Target, a bacterial toxin of the BrnT family: MHILLLVRFEWDKTKAASNAKKHGVRFSEAIVALEDEAAVTIEDPDSQGEERFISIGTDDRARVLVTVFACRDDAIRIISSRQASKKERRLYEEQP

Starting binder, a nanobody of 125 residues: QVQLVESGGGSVQAGGSLRLSCAASGKTSSILLVGWFRQAPGKEREGVAALRTIFGRTYYADSVKGRFTVSLDNAKNTVYLQMNSLKPEDTALYYCAAASIVGRGVLLDGRYDYWGQGTQVTVSA

The predicted pose of the binder on its target:
Amino acid sequence: MHILLLVRFEWDKTKAASNAKKHGVRFSEAIVALEDEAAVTIEDPDSQGEERFISIGTDDRARVLVTVFACRDDAIRIISSRQASKKERRLYEEQP
Amino acid sequence: QVQLVESGGGSVQAGGSLRLSCAASGKTSSILLVGWFRQAPGKEREGVAALRTIFGRTYYADSVKGRFTVSLDNAKNTVYLQMNSLKPEDTALYYCAAASIVGRGVLLDGRYDYWGQGTQVTVSA
């Protein structure tokens, strides 16, 4: 089990820059969405080698973001983040 | 794929304390949510507490807030439910459950993938 009591965030600077250019989402904004108490999180079914997780949550501007991350010993590594599609937003908003 | 074994149940007088344990084995890296549930005779099973394994966030039913604490020992893959100030109304069979999906609708509503066998807690007046 992956308990991260003192959570540190990390990422590749080059991927963060390309993610911001491509998706309009800075990884610093993705942190807020990852900390959303209502976030929907699953293990990424296509992860090979390093275990990856997919989280759908809201940032501080009420955008619904889809963030891919990996868990390290004492850190969360953000891999990508983008705005949710209509279907993904509905999944988040219509949680029972 | 994941096995859960509860322990620590027993009998105690009202006002007393018990600590339940839930030992997880198998593919424990896939566990994103652990919950405690209880079922008293003649009642529906109800969610008591839940812990999201990433960030360690905890959630409680209103009936146990301030009295029960859920925690995790990551090195032992074991989840605990510390139950303090116990009341006769807390008498029930307590179950540990685990899920590979986290969301609002999963926390205390019982839609978990894996379940333990249960451990009995009896609180006498």
């Amino acid at each position: 089990m992956h308990i991260l009591l003192l959570v540190r965030f990390e990422w590749d600077k080059t991927k963060a820059a390309s993610n911001a250019k491509k998706h309009g989402v800075r990884f610093s904004e993705a942190i807020v969405a990852l900390e959303d108490e209502a976030a929907v999180t699953i293990e990424d079914p296509d992860s090979q080698g390093e275990e990856r997780f997919i989280s759908i949550g809201t940032d501080d501007r009420a955008r619904v973001l889809v963030t891919v991350f990996a868990c390290r010993d004492d850190a969360i590594r953000i891999i990508s983040s983008r705005q949710a599609s209509k279907k993904e937003r509905r999944l988040y908003e219509e949680q029972p | 794929q994941v096995q859960l074994v509860e322990s620590g149940g027993g009998s105690v007088q009202a006002g007393g304390s018990l600590r339940l344990s839930c030992a997880a084995s198998g593919k424990t890296s896939s566990i994103l949510l652990v919950g405690w549930f209880r079922q008293a005779p003649g009642k529906e099973r109800e969610g008591v507490a839940a812990l999201r394994t990433i960030f360690g966030r905890t959630y409680y039913a209103d009936s146990v807030k301030g009295r029960f604490t859920v925690s995790l020992d990551n090195a032992k893959n074991t989840v605990y439910l510390q139950m303090n100030s116990l009341k006769p109304e807390d008498t029930a069979l307590y179950y540990c459950a685990a899920a590979s999906i986290v969301g609002r609708g999963v926390l205390l509503d019982g839609r978990y993938d894996y379940w333990g066998q249960g451990t009995q807690v009896t609180v006498s007046a």

Numbering runs sequentially along each chain, with no antibody scheme. The nanobody's CDR1 lies against the target's strand at T41–E43, while CDR2 meets a largely hydrophobic patch and the acidic stretch around target E35–E37. CDR3 reaches from the same strand to target Q95, and the framework touches the target's N-terminus.

Every structure and effect described here comes from computation, not measurement. Each round mutates the parent, meaning the best design so far, and is compared with it.

## Round 1: S29A and F55R

Problem: Binder S29 in CDR1 hydrogen-bonds to target E51, and F55 in CDR2 rests against target V7, F9, L34, E35 and I76. What happens with alanine and arginine in their places?

Solution: Predicted binding is greatly diminished, and the parent stays. The variant cannot be placed on the target with confidence, so its contacts are unknown. A charge in a hydrophobic patch is a plausible cause, but the missing serine hydroxyl may matter too.

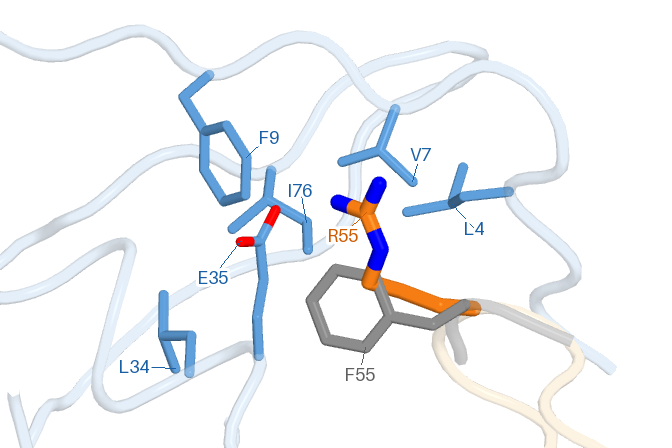
F55R, laid onto the parent's pose near target V7, F9, L34 and I76, with the old side chain gray, the new one orange and target residues blue. Throughout, dashed lines are the polar contacts of just the one model drawn; the discussion ignores those that don't recur across predictions.

## Round 2: S30R

Problem: Binder S30 in CDR1 only grazes target E43. How does arginine fare beside this acid?

Solution: The mutation is predicted to diminish binding and is dropped. R30 forms a salt bridge with target E43 and lies against E51, but binder K27 loses its own bridge to E43. Binder I31 and L32 also lose packing on target M1 and I42, respectively. The arginine seems to trade one bridge for another while disturbing its neighbors.

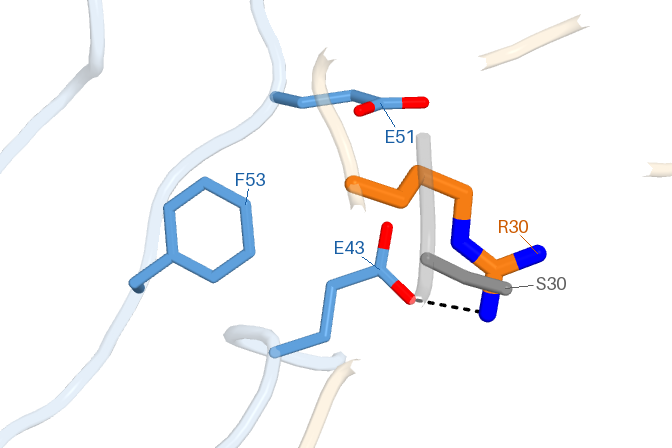
S30R with target E43, E51 and F53.

## Round 3: I101M and G105N

Problem: In CDR3, binder I101 packs against target I42, while G105 brushes target Q95 and P96. What do methionine and asparagine bring?

Solution: Together they are predicted to boost binding, and both enter the parent. M101 reaches target V40 as well as I42, as suits a long, flexible, nonpolar chain. N105 rests on target P96 and hydrogen-bonds to its backbone, to which binder R104 now bonds too. This round cannot divide the credit.

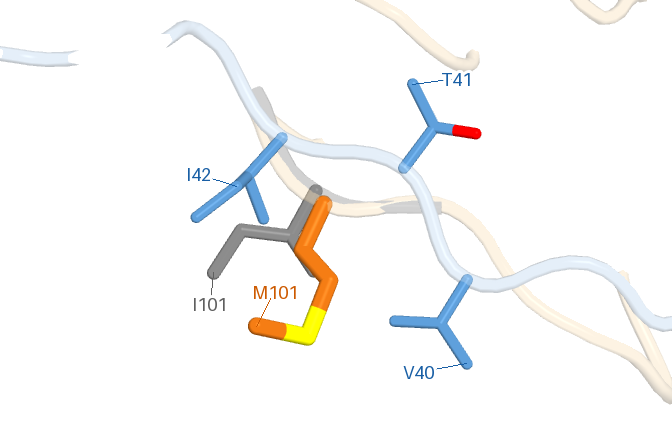
I101M with target V40, T41 and I42.

## Round 4: F55M

Problem: Binder F55 sets its ring among target V7, F9, L34, E35 and I76. What if methionine takes its place?

Solution: Predicted binding is essentially unchanged, so F55 stays. M55 touches the same target residues, suggesting that nonpolar bulk matters more here than aromaticity.

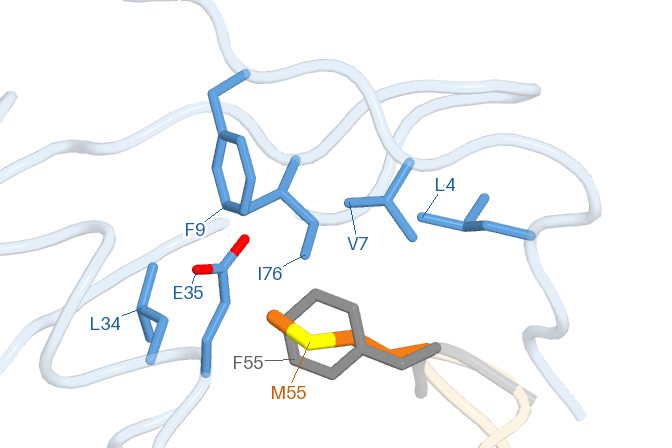
F55M with target V7, F9, L34, E35 and I76.

## Round 5: G56H

Problem: Binder G56 in CDR2 makes only glancing contact with target I3 and L4. What does a histidine ring do here?

Solution: It makes no real difference to predicted binding and is not kept. H56 settles against target I3 and L5, so there appears to be room, but the added contact brings no evident benefit.

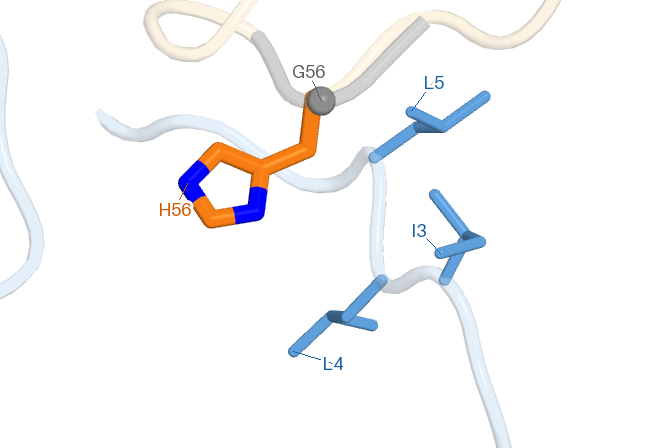
G56H with target I3, L4 and L5.

## Round 6: L32H

Problem: Binder L32 in CDR1 nestles against target T41, I42 and F53. How does histidine compare?

Solution: This mutation is predicted to diminish binding sharply, and the parent stands. H32 keeps target T41 and F53 but loses I42. The whole binder shifts, with its K27 switching from target E43 to E51. A flat, polar ring probably fits this mostly nonpolar spot poorly.

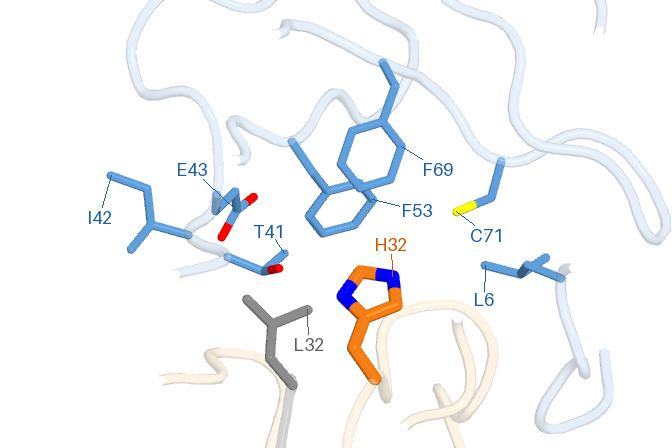
L32H with target T41, I42, E43 and F53.

## Round 7: F55Y and R104S

Problem: Binder F55 occupies the patch around target F9 and L34. In CDR3, R104 lies against target A38 and Q95 and hydrogen-bonds to the backbone of Q95 and P96. What follows from tyrosine and serine?

Solution: The pair is predicted to diminish binding, and neither is kept. Y55 retains the hydrophobic contacts and bonds to the backbone of target L34, though it loses E35. S104 still touches target A38 and bonds to Q95, but no longer to P96. Lost reach at 104 may be the cost, although the tyrosine could contribute.

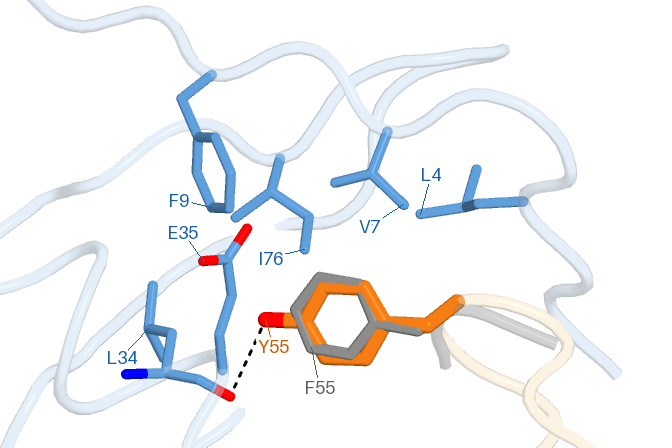
F55Y with target V7, F9, L34, E35 and I76.

## Round 8: I54N and R57V

Problem: In CDR2, binder I54 contacts target F69 and C71 and shares a backbone hydrogen bond with target H2. Binder R57 lies along target E37 and bonds to the backbone of E35. What if they become asparagine and valine?

Solution: Predicted binding is heavily diminished, and both are discarded. N54 stays against target F69 and C71 but loses the bond to H2. V57 loses the E35 bond and hardly reaches E37. Either mismatch could explain the result: a polar amide on a nonpolar surface, or a short hydrocarbon facing acids.

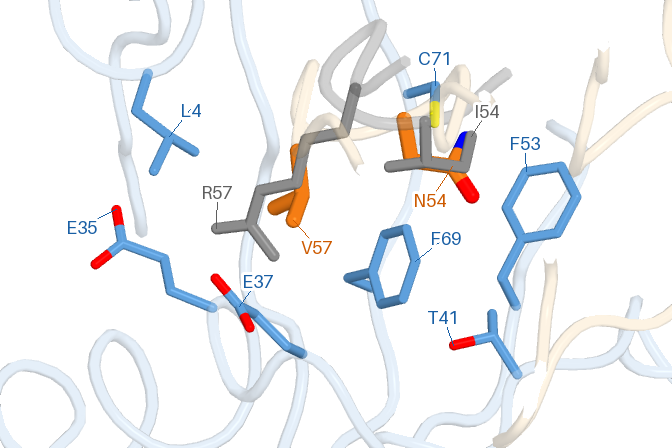
I54N and R57V with target E35, E37, F69 and C71.

## Round 9: S100I

Problem: Binder S100 in CDR3 only skims target T41, I42 and E43. What does isoleucine change?

Solution: It is predicted to boost binding and joins the parent. I100 has just as little contact, so direct packing does not explain the gain. Elsewhere, binder S30, N77 and R111 gain hydrogen bonds to target E43, the M1 backbone and Q95, respectively. The branched side chain may help shape the binder's loops.

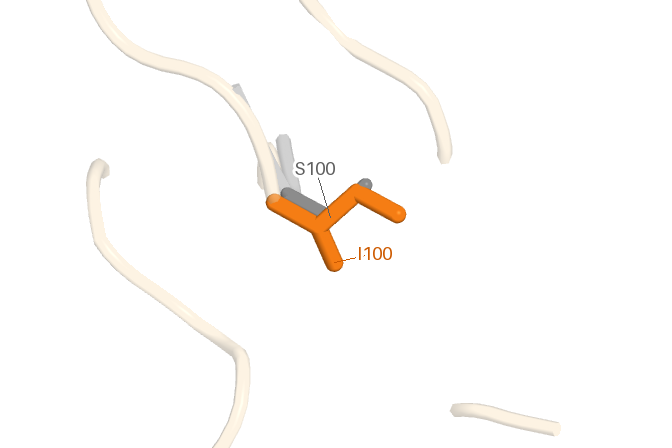
S100I, with no target residue close enough to be drawn.

## Round 10: M101L and G103D

Problem: Binder M101 covers target V40 and I42, while G103 in CDR3 lightly touches target E37–V40 and Q95. How do leucine and aspartate fare?

Solution: Diminished binding is predicted, so the parent is retained. L101 keeps target I42 but loses V40, and D103 presses against target Q95. Leucine's shorter reach may be responsible, or the negative charge placed near target E37, or both.

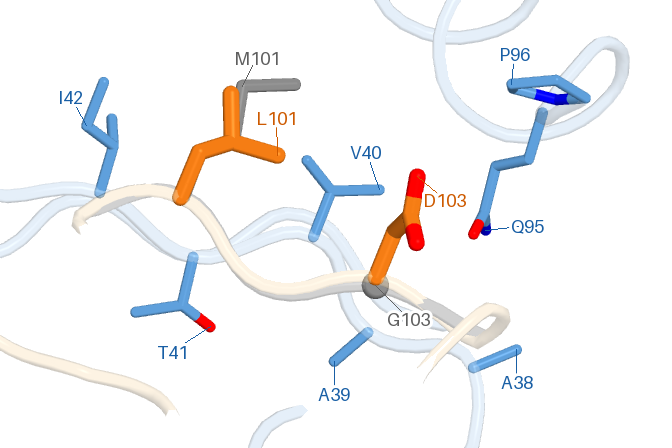
M101L and G103D with target V40, I42 and Q95.

## Round 11: L32S and R111M

Problem: Binder L32 packs against target T41, I42 and F53. In CDR3, R111 hydrogen-bonds to target Q95 and rests on P96. What happens with serine and methionine?

Solution: These mutations are predicted to diminish binding and are set aside. S32 loses target F53 and scarcely meets T41 and I42. M111 stays on target P96 but loses the Q95 bond. Serine is probably too small to replace leucine's packing, though the two effects cannot be separated.

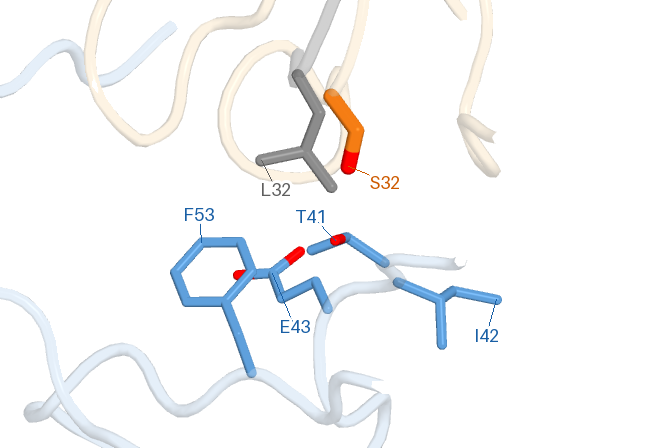
L32S with target T41, I42, E43 and F53.

## Round 12: R104L

Problem: Binder R104 stretches across target A38, Q95 and P96, bonding to the backbone of the last two. What does leucine do in its place?

Solution: Predicted binding diminishes steeply, and R104 stays. L104 keeps target A38 and its own backbone bond to Q95, but the side-chain bonds disappear, as does the bond from binder N105 to target P96. This end of the target seems to need hydrogen-bond donors, which leucine's side chain lacks. The serine in round 7 could still offer one.

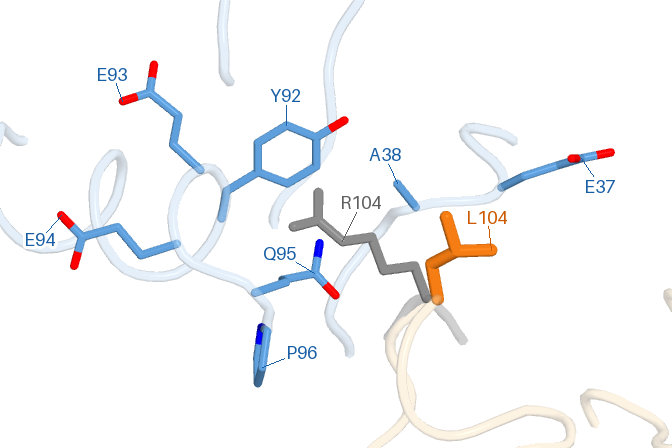
R104L with target A38, Q95 and P96.

## Round 13: R52K

Problem: Binder R52 in CDR2 hydrogen-bonds to the backbone of target E37. Does it matter which basic residue sits here?

Solution: Lysine is predicted to boost binding and is carried forward. K52 keeps the bond, and binder Y59 now packs against and hydrogen-bonds to target E37. The slimmer lysine may leave room for the tyrosine while preserving positive charge beside the acidic loop.

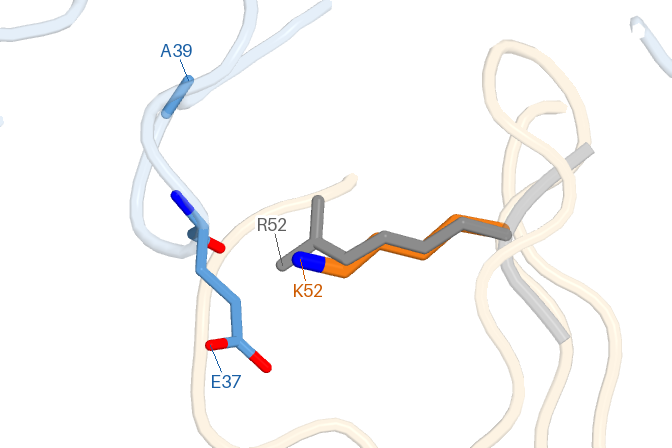
R52K with target E37 and A39.

## Round 14: G103F

Problem: Binder G103 sits close to target E37–V40 and Q95 with little contact. What comes of adding a phenylalanine ring?

Solution: The ring is predicted to diminish binding, so glycine remains. F103 packs against target V40, Q95 and P96, but binder M101 loses V40 and binder R104 loses its side-chain bonds to the backbone of Q95 and P96. The ring apparently crowds out more useful contacts.

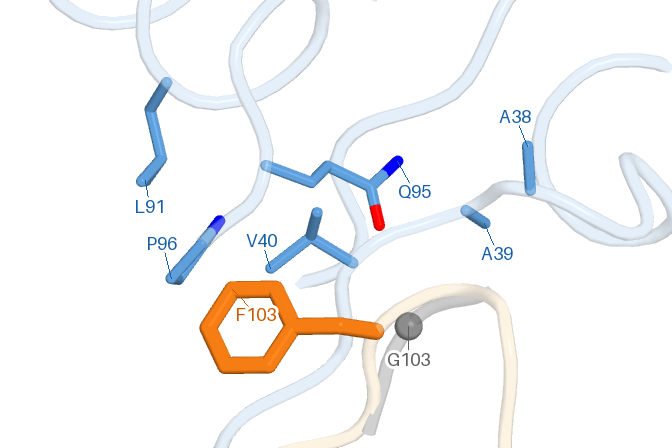
G103F with target V40, Q95 and P96.

## Round 15: I100S and N105G

Problem: Binder I100 lies at the fringe of target T41–E43, and N105 bonds to the backbone of target P96. What if both return to their starting residues?

Solution: The double reversal is predicted to diminish binding and is not adopted. S100 remains at the fringe, and G105 loses the P96 bond. Binder S30 also loses its bond to target E43, and binder M101 slips off target V40. The S30 change mirrors round 9, hinting again at an indirect role for position 100.

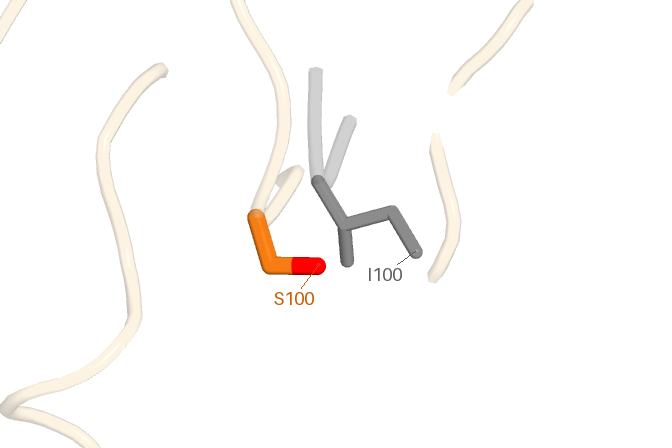
I100S, with no target residue near enough to be shown.

## Round 16: N105G

Problem: Binder N105 bonds to the backbone of target P96. What happens when it alone returns to glycine?

Solution: Predicted binding holds about level, and the parent keeps N105. G105 only brushes target P96, and binder R111 loses its bond to target Q95, so both bonds appear dispensable. This points to I100S as the main cost in round 15 and, less directly, to I101M as the main gain in round 3.

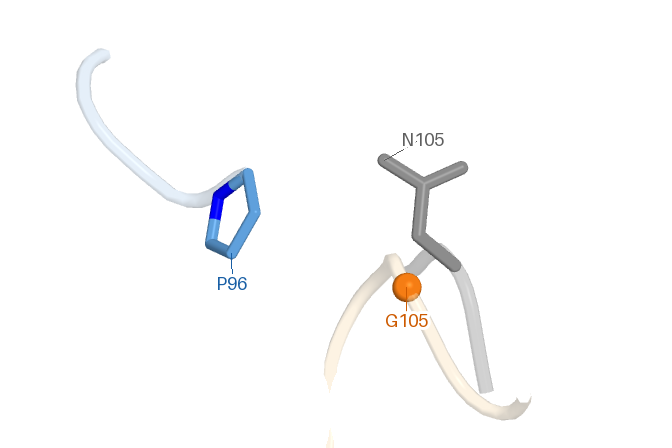
N105G with target P96.

## Round 17: L32I

Problem: Binder L32 contacts target T41, I42 and F53. How does its isomer, isoleucine, compare?

Solution: The swap is predicted to diminish binding, and leucine stays. I32 holds target T41 and F53 but loses I42. Histidine and serine also gave up close packing on I42, which suggests that leucine's shape matters along with its hydrophobicity.

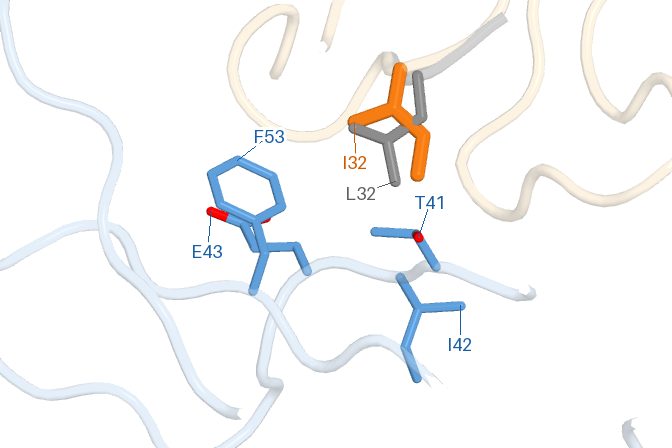
L32I with target T41, I42, E43 and F53.

## What the target wants

The best design is the parent formed in round 13, carrying R52K, S100I, I101M and G105N. Its interface is modelled with confidence, and it is predicted to bind far better than the start.

Final sequence: QVQLVESGGGSVQAGGSLRLSCAASGKTSSILLVGWFRQAPGKEREGVAALKTIFGRTYYADSVKGRFTVSLDNAKNTVYLQMNSLKPEDTALYYCAAAIMVGRNVLLDGRYDYWGQGTQVTVSA

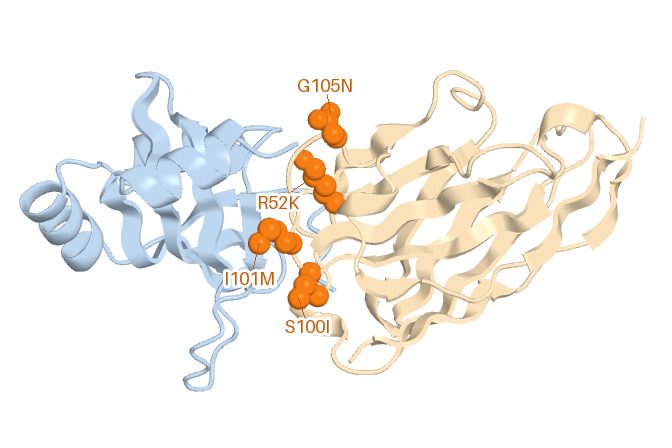
The whole final complex, with the target pale blue, the binder pale orange and the side chains that differ from the start as orange spheres.

The predictions favor well-fitted nonpolar side chains at three binder positions: leucine at 32 against target T41, I42 and F53, phenylalanine or methionine at 55 in the patch around target F9 and L34, and probably methionine at 101 across target V40 and I42. They also favor isoleucine at 100, apparently for an indirect effect.

At the polar edges, they favor arginine at binder 104 for the backbone of target Q95 and P96, and lysine at 52 beside target E37. Binder I54 and R57 seem worth keeping, though they are tested only together, while 56 and 105 tolerate the alternatives tried.

The predictions discourage polar or differently branched residues at binder 32, leucine at 104, and bulky replacements for S30 or G103, where new contacts come at the expense of existing ones.